The target was the ribonuclease VapC, possibly a single domain of it. Its binding site combined helical surfaces with neighboring loops, and the binder was a 119-residue nanobody. All structures were computational models, and all binding outcomes were predictions drawn from them.

Target sequence: MFIDACVIVSIITGEETAPAYDSAMAVSDAAFTSPLAAFEAIIVLSRPDHLACSFKEAEALVVDWLAERHIELREPSLPFEVLSHAVAVAQRHGVGKRRLSSFDCFHYAHARAAGEPMLTLDRLLRETDMETLPA

Starting nanobody sequence: EVQLVESGGGVVQPGGSLRLSCAASGFLSRFLVVYWYRQAAGIERELIASIFRFGYLFYVDSVKGRFTISRDNSENTMYLQMNSLRAEDTGLYYCAAGRKENGLLDKYWGQGTLVTVSS

A model of the two together, with the target as the first chain:
């Protein structure tokens, strides 16, 4: 299953959603994420409303957490396929007032290219055709 | 007002051990995260260990397996157990803590305690 950036942030900082994410991860065989999702988590954790820390400190935390949880940091082997999926989801869900972010379009694309569900409680991602966990 | 006070620094031989303490003036359980930083002479302060309220532990690679962060909420005190000390562990050690106030993380710092590893 693909681990969305919001999962990384939620579990590290103990957000309300962390128990749901932990439960879903406990029953799954393998987890992976992308450098882009890890980078988004680093940005969010560095903010004053999260950990108020440097990007280097946030990077150290995220990389360590991925290793502790046995989450693979995976580059897609087919970058043209990832781009194609990102464009397709952006066309359907990336326009208008209530739109999927550019980051989320690529998270969708990585999970789609891998043929894997996403672990996320993000409402906009769950409104796509992506299989999302928890169910 | 939160105050953090470190203690337990001193001079120790290579291979020796020290236990640093960080006493908080408020409830330790209110902090999202508690940290140890160290600063060697002429170098920027570096994060070396953290303990999060929900139990996540972080260690930088250079101290993994040698240092152990822990806390005692009943004593409002955090600890850093330092074993197998090396000359490169010499520096000023700070505790820090983060608590959310009005949706923002406020970070509090101690004054530091000196650790010298030399023969």
């Amino acid at each position: 299953m693909f681990i969305d950036a919001c999962v990384i942030v939620s579990i590290i900082t103990g957000e309300e959603t962390a128990p749901a994410y932990d439960s879903a991860m406990a029953v799954s065989d393998a987890a992976f994420t992308s450098p882009l999702a890890a980078f988004e988590a680093i940005i969010v954790l560095s903010r004053p409303d999260h950990l108020a820390c440097s990007f280097k400190e946030a990077e150290a935390l995220v990389v360590d957490w991925l290793a502790e949880r046995h989450i693979e940091l995976r580059e897609p082997s087919l970058p043209f396929e990832v781009l194609s999926h990102a464009v397709a989801v952006a066309q359907r869900h990336g326009v208008g007032k209530r739109r999927l972010s550019s980051f989320d379009c690529f998270h969708y694309a990585h999970a789609r290219a891998a043929g894997e569900p996403m672990l996320t409680l993000d409402r906009l991602l769950r409104e796509t055709d992506m299989e999302t966990l928890p169910a | 007002e939160v105050q953090l006070v470190e203690s337990g620094g001193g001079v120790v031989q290579p291979g020796g051990s020290l236990r640093l303490s960080c006493a908080a003036s408020g409830f330790l359980s209110r902090f999202l995260v508690v940290y140890w930083y160290r600063q060697a002479a002429g170098i920027e302060r570096e994060l070396i260990a953290s303990i999060f309220r929900f139990g996540y532990l972080f260690y930088v690679d250079s101290v993994k397996g040698r240092f152990t962060i822990s806390r005692d909420n009943s004593e409002n005190t955090m600890y850093l157990q330092m074993n197998s000390l090396r000359a490169e562990d010499t520096g000023l050690y700070y505790c820090a803590a983060g608590r959310k106030e009005n949706g923002l993380l406020d970070k509090y710092w101690g004054q530091g305690t000196l650790v010298t590893v030399s023969s």

Residues were numbered sequentially along each chain, without an antibody scheme. Initially, the binder's CDR2 loop covered a largely hydrophobic target patch around I12, L61 and W65, with CDR1 beside target T13. CDR3 met the target's P48 to A52 loop. In the framework, Y37 and L47 contacted target E57, and K64 formed a salt bridge with target D64. This design was the first baseline, and each candidate was compared with the best design preceding it.

The predicted effect of K100->R, in CDR3, was to reduce binding sharply. The lysine had hydrogen-bonded to the backbone of target D49, whereas the arginine candidate could not be placed reliably on the target. Since both residues are positive, the bulkier guanidinium group may have suited that backbone contact less well. Lysine was kept.

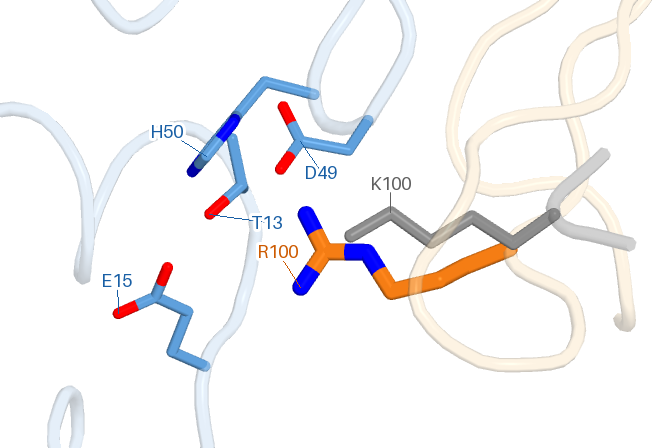
Binder K100->R is shown near target T13, E15, D49 and H50, with the old side chain gray, the new one orange and target residues blue. Each close-up shows one of several predicted models, with close polar atoms joined by dashes; the text counts only contacts that most of the models share.

With L105->I swapped into CDR3, the nanobody ended up a far weaker predicted binder. Leucine had rested against target L51 and A52 while its backbone hydrogen-bonded to that of target P48. Isoleucine branches closer to the main chain, but no dependable model emerged to show whether that mattered, and the baseline stood.

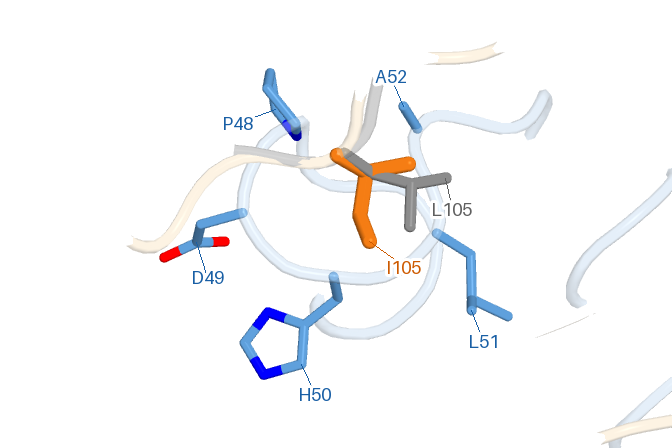
Binder L105->I is shown beside the target loop from P48 to A52.

For L105->V, predicted binding was higher. Valine preserved the backbone bond to target P48 and the contact with A52, but leaned on H50 in place of L51. Target L51 gained a contact with binder L32, suggesting that the shorter side chain let the loops settle differently. This candidate became the baseline.

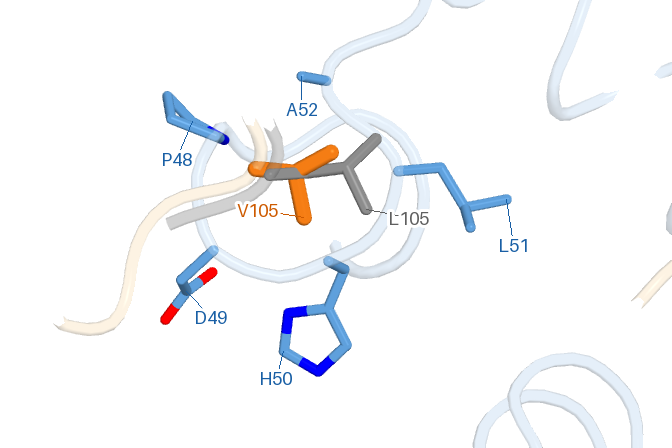
Binder L105->V is shown with target P48, H50, L51 and A52.

Carrying Y56->P and F58->W in CDR2, the binder was severely impaired in modeled binding. Y56 had packed against target I12 and W65 and hydrogen-bonded to D64 and the L61 backbone, while F58 had covered target A60, L61 and D64. No trustworthy arrangement replaced these contacts. Proline could have distorted the loop, or tryptophan crowded the helix, and both were dropped.

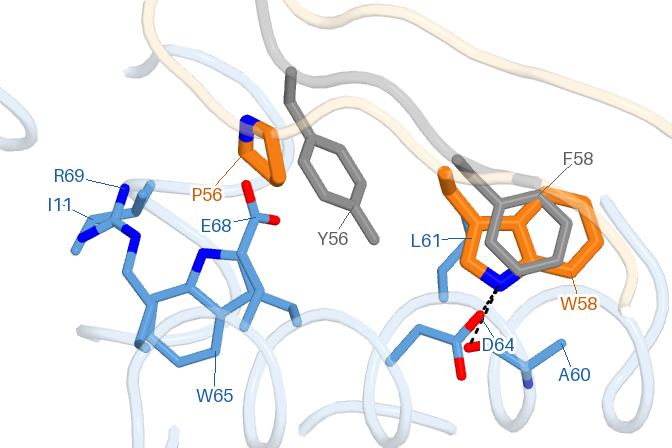
Binder Y56->P and F58->W are shown with target A60, L61, D64 and W65.

The CDR3 double mutant K100->N with L104->F was classified as strongly reducing predicted affinity. It altered both the lysine bonded to the target D49 backbone and the leucine lying against target P48 and D49, leaving the binding mode uncertain. Asparagine may have been too short or phenylalanine too bulky. Neither was retained.

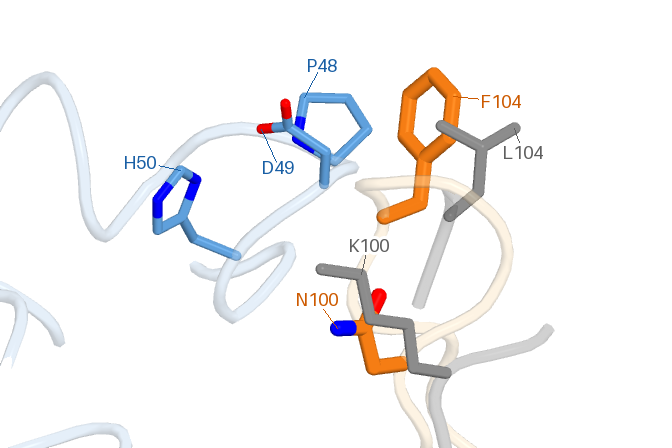
Binder K100->N and L104->F are laid onto the earlier design's pose beside target P48, D49 and H50.

Introduced into the baseline, R30->D in CDR1 and L57->I in CDR2 together boosted predicted binding. Position 30 had no persistent target contact before or after, and position 57 only grazed target D64 and E68 in both forms. The contacts therefore did not explain the gain, and neither mutation could be credited alone. Both were carried forward.

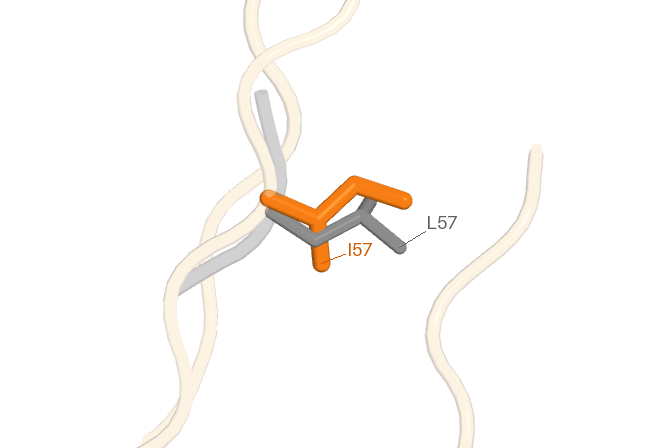
Binder L57->I is shown, with no target residue near enough to draw.

What Y56->L did was greatly reduce computed binding. Leucine remained hydrophobic but lacked tyrosine's hydrogen-bonding hydroxyl and the flat ring that had met target I12 and W65. The complex could not be modeled with confidence, plausibly because leucine filled this surface poorly. Tyrosine stayed.

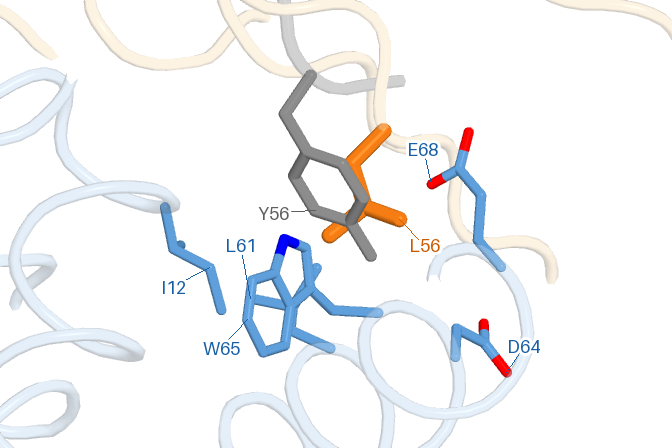
Binder Y56->L is shown among target I12, L61, D64 and W65.

Swapping F52->Y and I57->R into CDR2 left a much weaker predicted binder. F52 had nestled among target I12, L51 and L61, whereas I57 was peripheral. Burying a hydroxyl among those nonpolar side chains may have been costly, although the candidate had no reliable placement and the arginine could also have contributed. The pair was discarded.

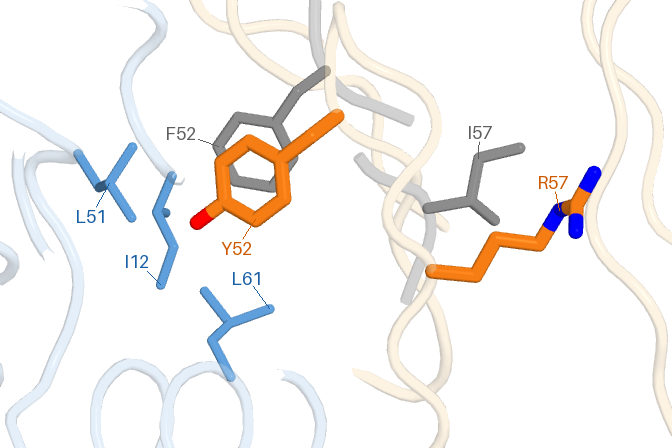
Binder F52->Y and I57->R are shown with target I12, L51 and L61.

For F52->I with Y56->F, modeled binding was lower. I52 kept target I12 and L51 but exchanged L61 for T13, and F56 packed against target I12, L61, D64 and W65 without the former hydrogen bonds. Binder L32, F54 and V105 lost their respective contacts with target T13, G14 and H50. Binder Y35 gained a hydrogen bond to the target L51 backbone, but binder D61 approached the similarly charged target D64. Lost packing and repulsion may have outweighed the gains, and the baseline was kept.

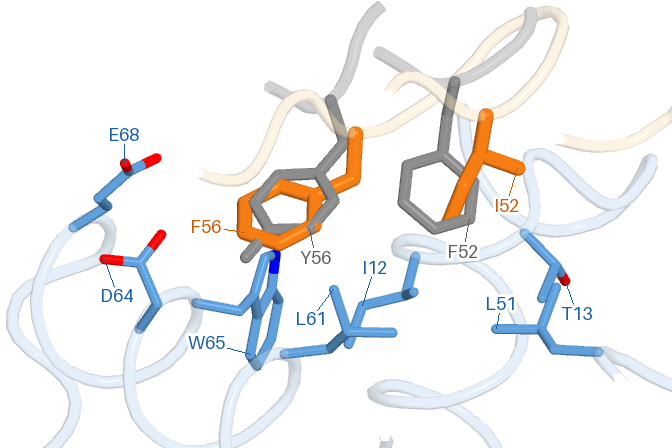
Binder F52->I and Y56->F are shown with target I12, T13, L51, L61, D64 and W65.

Bearing Y56->R, the binder was predicted to be heavily impaired relative to the baseline. Although arginine could in principle pair with target D64, no convincing complex was obtained. A flexible, charged side chain was probably a poor substitute for a ring against target I12 and W65, and it was not adopted.

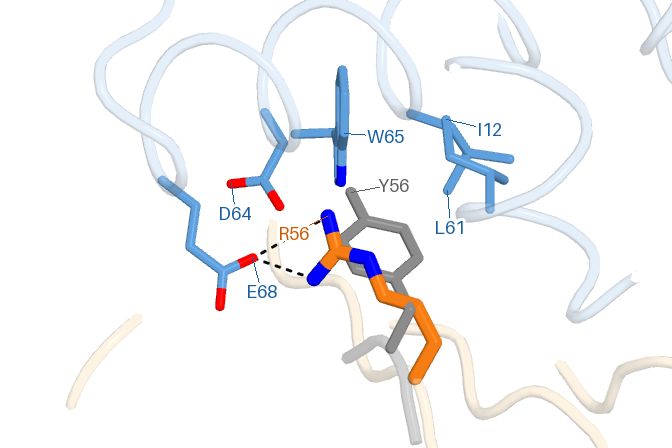
Binder Y56->R is shown near target I12, D64, W65 and E68.

The single mutant Y56->F was classified as roughly neutral for predicted affinity. Phenylalanine gave up both hydrogen bonds yet still lay against target I12, L61 and W65, implying that the ring mattered more than the hydroxyl. This also pointed to F52->I, alone or in combination, as the liability in the earlier pair. The baseline retained tyrosine.

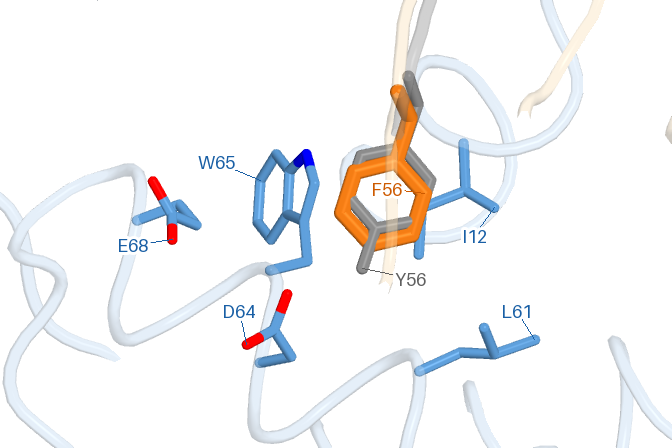
Binder Y56->F is shown with target I12, L61, D64 and W65.

Placed in the baseline, L32->P in CDR1 and S50->N in CDR2 drastically impaired expected binding. L32 had contacted target T13 and L51, while S50 had only brushed target L61. The new binding geometry was unresolved. Proline may have removed packing or reshaped CDR1, and asparagine may have lacked room. Both were set aside.

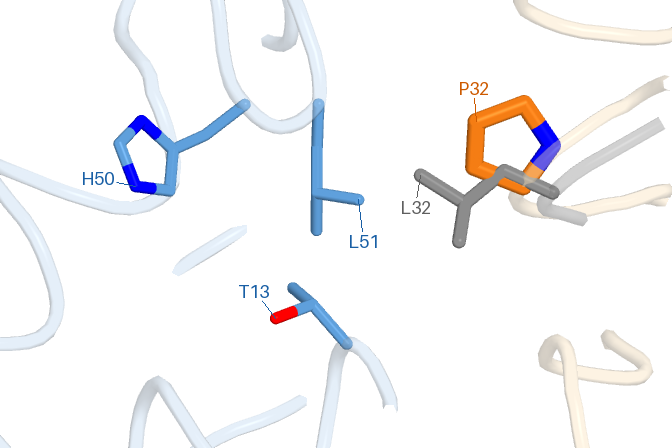
Binder L32->P is laid onto the earlier design's pose near target T13, H50 and L51.

The effect of F54->G, in CDR2, was a large boost in predicted binding. Phenylalanine had lain against target G14, which glycine scarcely reached, but neighboring binder R53 now hydrogen-bonded to the backbone of target T13. Removing the ring, or adding backbone freedom, plausibly allowed that bond to form. This candidate became the baseline.

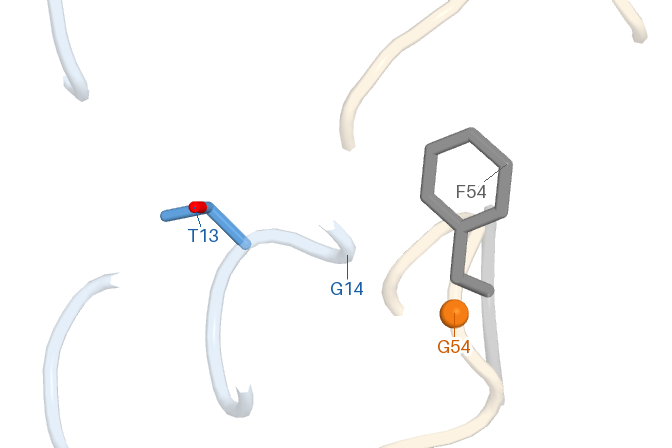
Binder F54->G is shown beside target T13 and G14.

With F52->E swapped in, the nanobody became a far weaker binder in the prediction. Its position on the target was no longer well defined. Glutamate would have had to shed water to occupy phenylalanine's place among target I12, L51 and L61, none of which could offset its charge. Phenylalanine was kept.

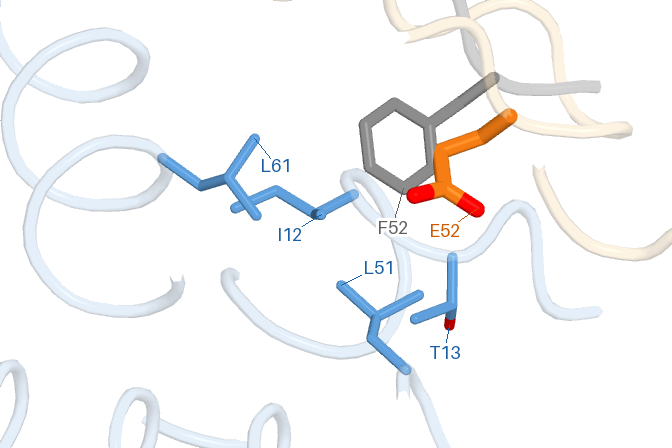
Binder F52->E is shown with target I12, T13, L51 and L61.

For V105->I, computed binding held about steady. Isoleucine kept the backbone bond to target P48 and the contact with H50, and added L51 and A52. Binder L104 regained contact with target D49, while binder K107 traded the salt bridge it had by then formed with target E57 for a hydrogen bond to the A52 backbone. These changes may have canceled out, and valine stayed. Isoleucine had fared badly here in the starting design, so its effect apparently depended on the surrounding sequence.

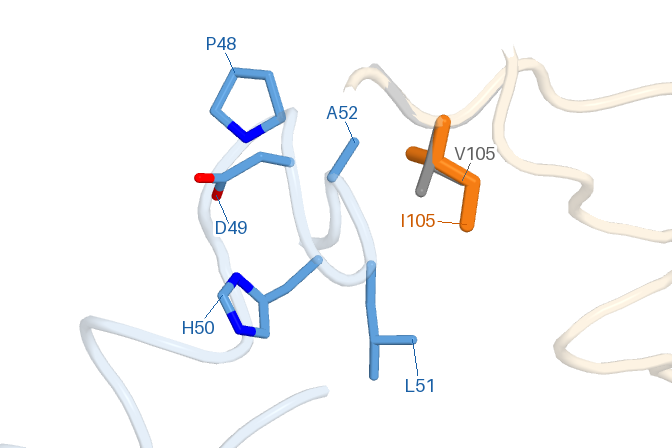
Binder V105->I is shown beside the target loop from P48 to A52.

Carrying Y59->V in CDR2, the binder was essentially unchanged in predicted binding. Both side chains made only glancing contact with target D64, so this ring probably contributed little to the interface. The mutation was not carried forward.

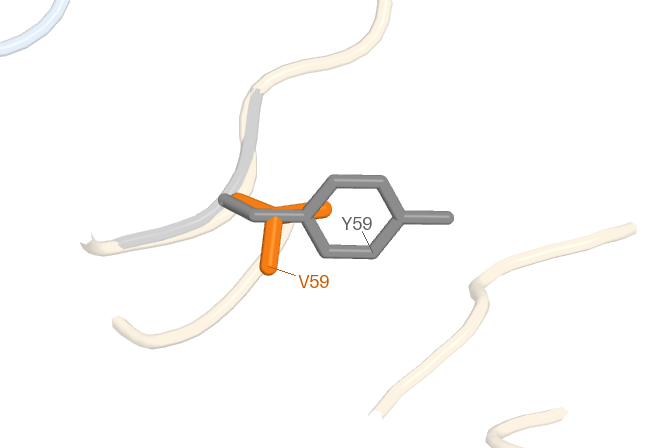
Binder Y59->V is shown, with no target residue within drawing distance.

The mutant combining L32->I in CDR1 with G103->I in CDR3 was classified as greatly lowering modeled affinity. I32 lost target L51 and hardly reached T13. Position 103 remained marginal to target D49, and binder K100 lost its bond to the D49 backbone. Either altered branching at 32 or lost glycine flexibility at 103 could have been responsible, and neither mutation was kept.

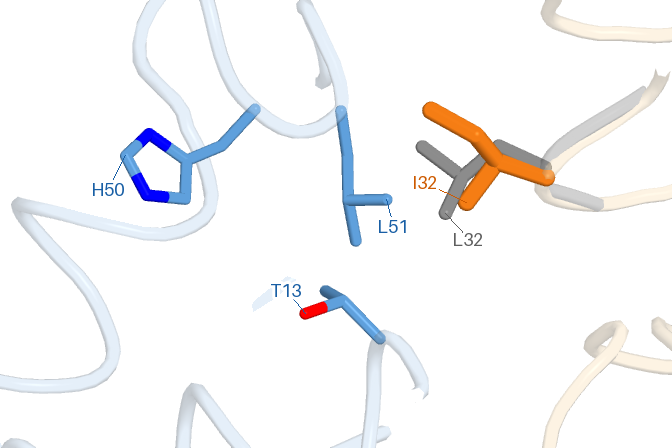
Binder L32->I is shown with target T13, H50 and L51.

Swapped into the baseline, R53->S in CDR2 and V105->Q in CDR3 severely impaired predicted binding. Serine lost arginine's bond to the target T13 backbone. Glutamine kept the backbone bond to target P48 but no longer packed against H50. The binder shifted, and its K100 bond to target D49 disappeared. Weakened anchoring of both loops was a plausible cause, although the mutations were not separated, and the baseline stood.

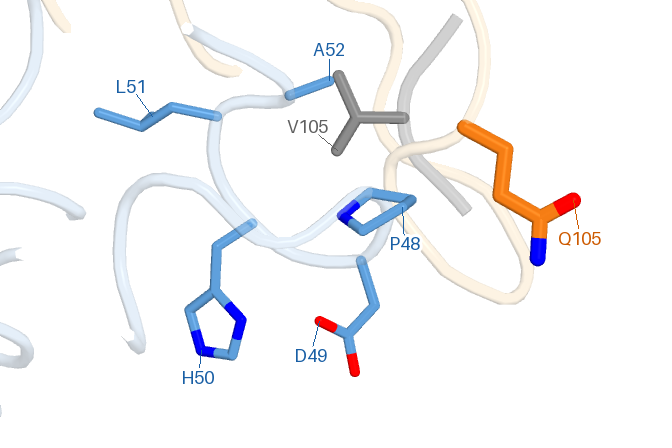
Binder V105->Q is shown with target P48, D49, H50, L51 and A52.

The best design in the series carried R30->D, F54->G, L57->I and L105->V. It was predicted to bind far better than the starting nanobody, and its interface was modeled with confidence.

Final nanobody sequence: EVQLVESGGGVVQPGGSLRLSCAASGFLSDFLVVYWYRQAAGIERELIASIFRGGYIFYVDSVKGRFTISRDNSENTMYLQMNSLRAEDTGLYYCAAGRKENGLVDKYWGQGTLVTVSS

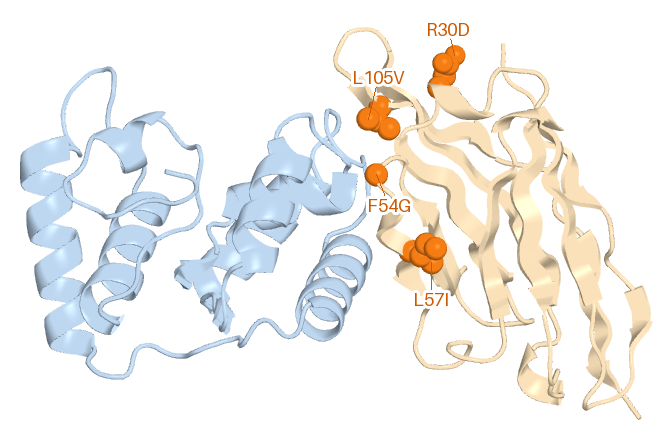
The whole final complex is shown with the target pale blue, the binder pale orange and the side chains that differ from the start as orange spheres.

Overall, the predictions favored an aromatic CDR2 face, with phenylalanine at 52 against target I12, L51 and L61, and tyrosine or phenylalanine at 56 against target I12 and W65. Binder F58 and L32 extended this packing, although they were changed only in pairs. Glycine was preferred at 54, next to an R53 that reached the target T13 backbone. In CDR3, the models favored lysine at 100 for the target D49 backbone and a compact hydrophobic residue at 105, valine or, in the later background, isoleucine, with L104 resting on target P48. Binder Y37, L47 and K107 met target E57, and binder K64 paired with target D64, but these were never varied. The predictions disfavored glutamate at 52, leucine or arginine at 56 and arginine at 100, as well as paired mutations that introduced proline into CDR1 or CDR2 or replaced L32, F52, R53 or L104.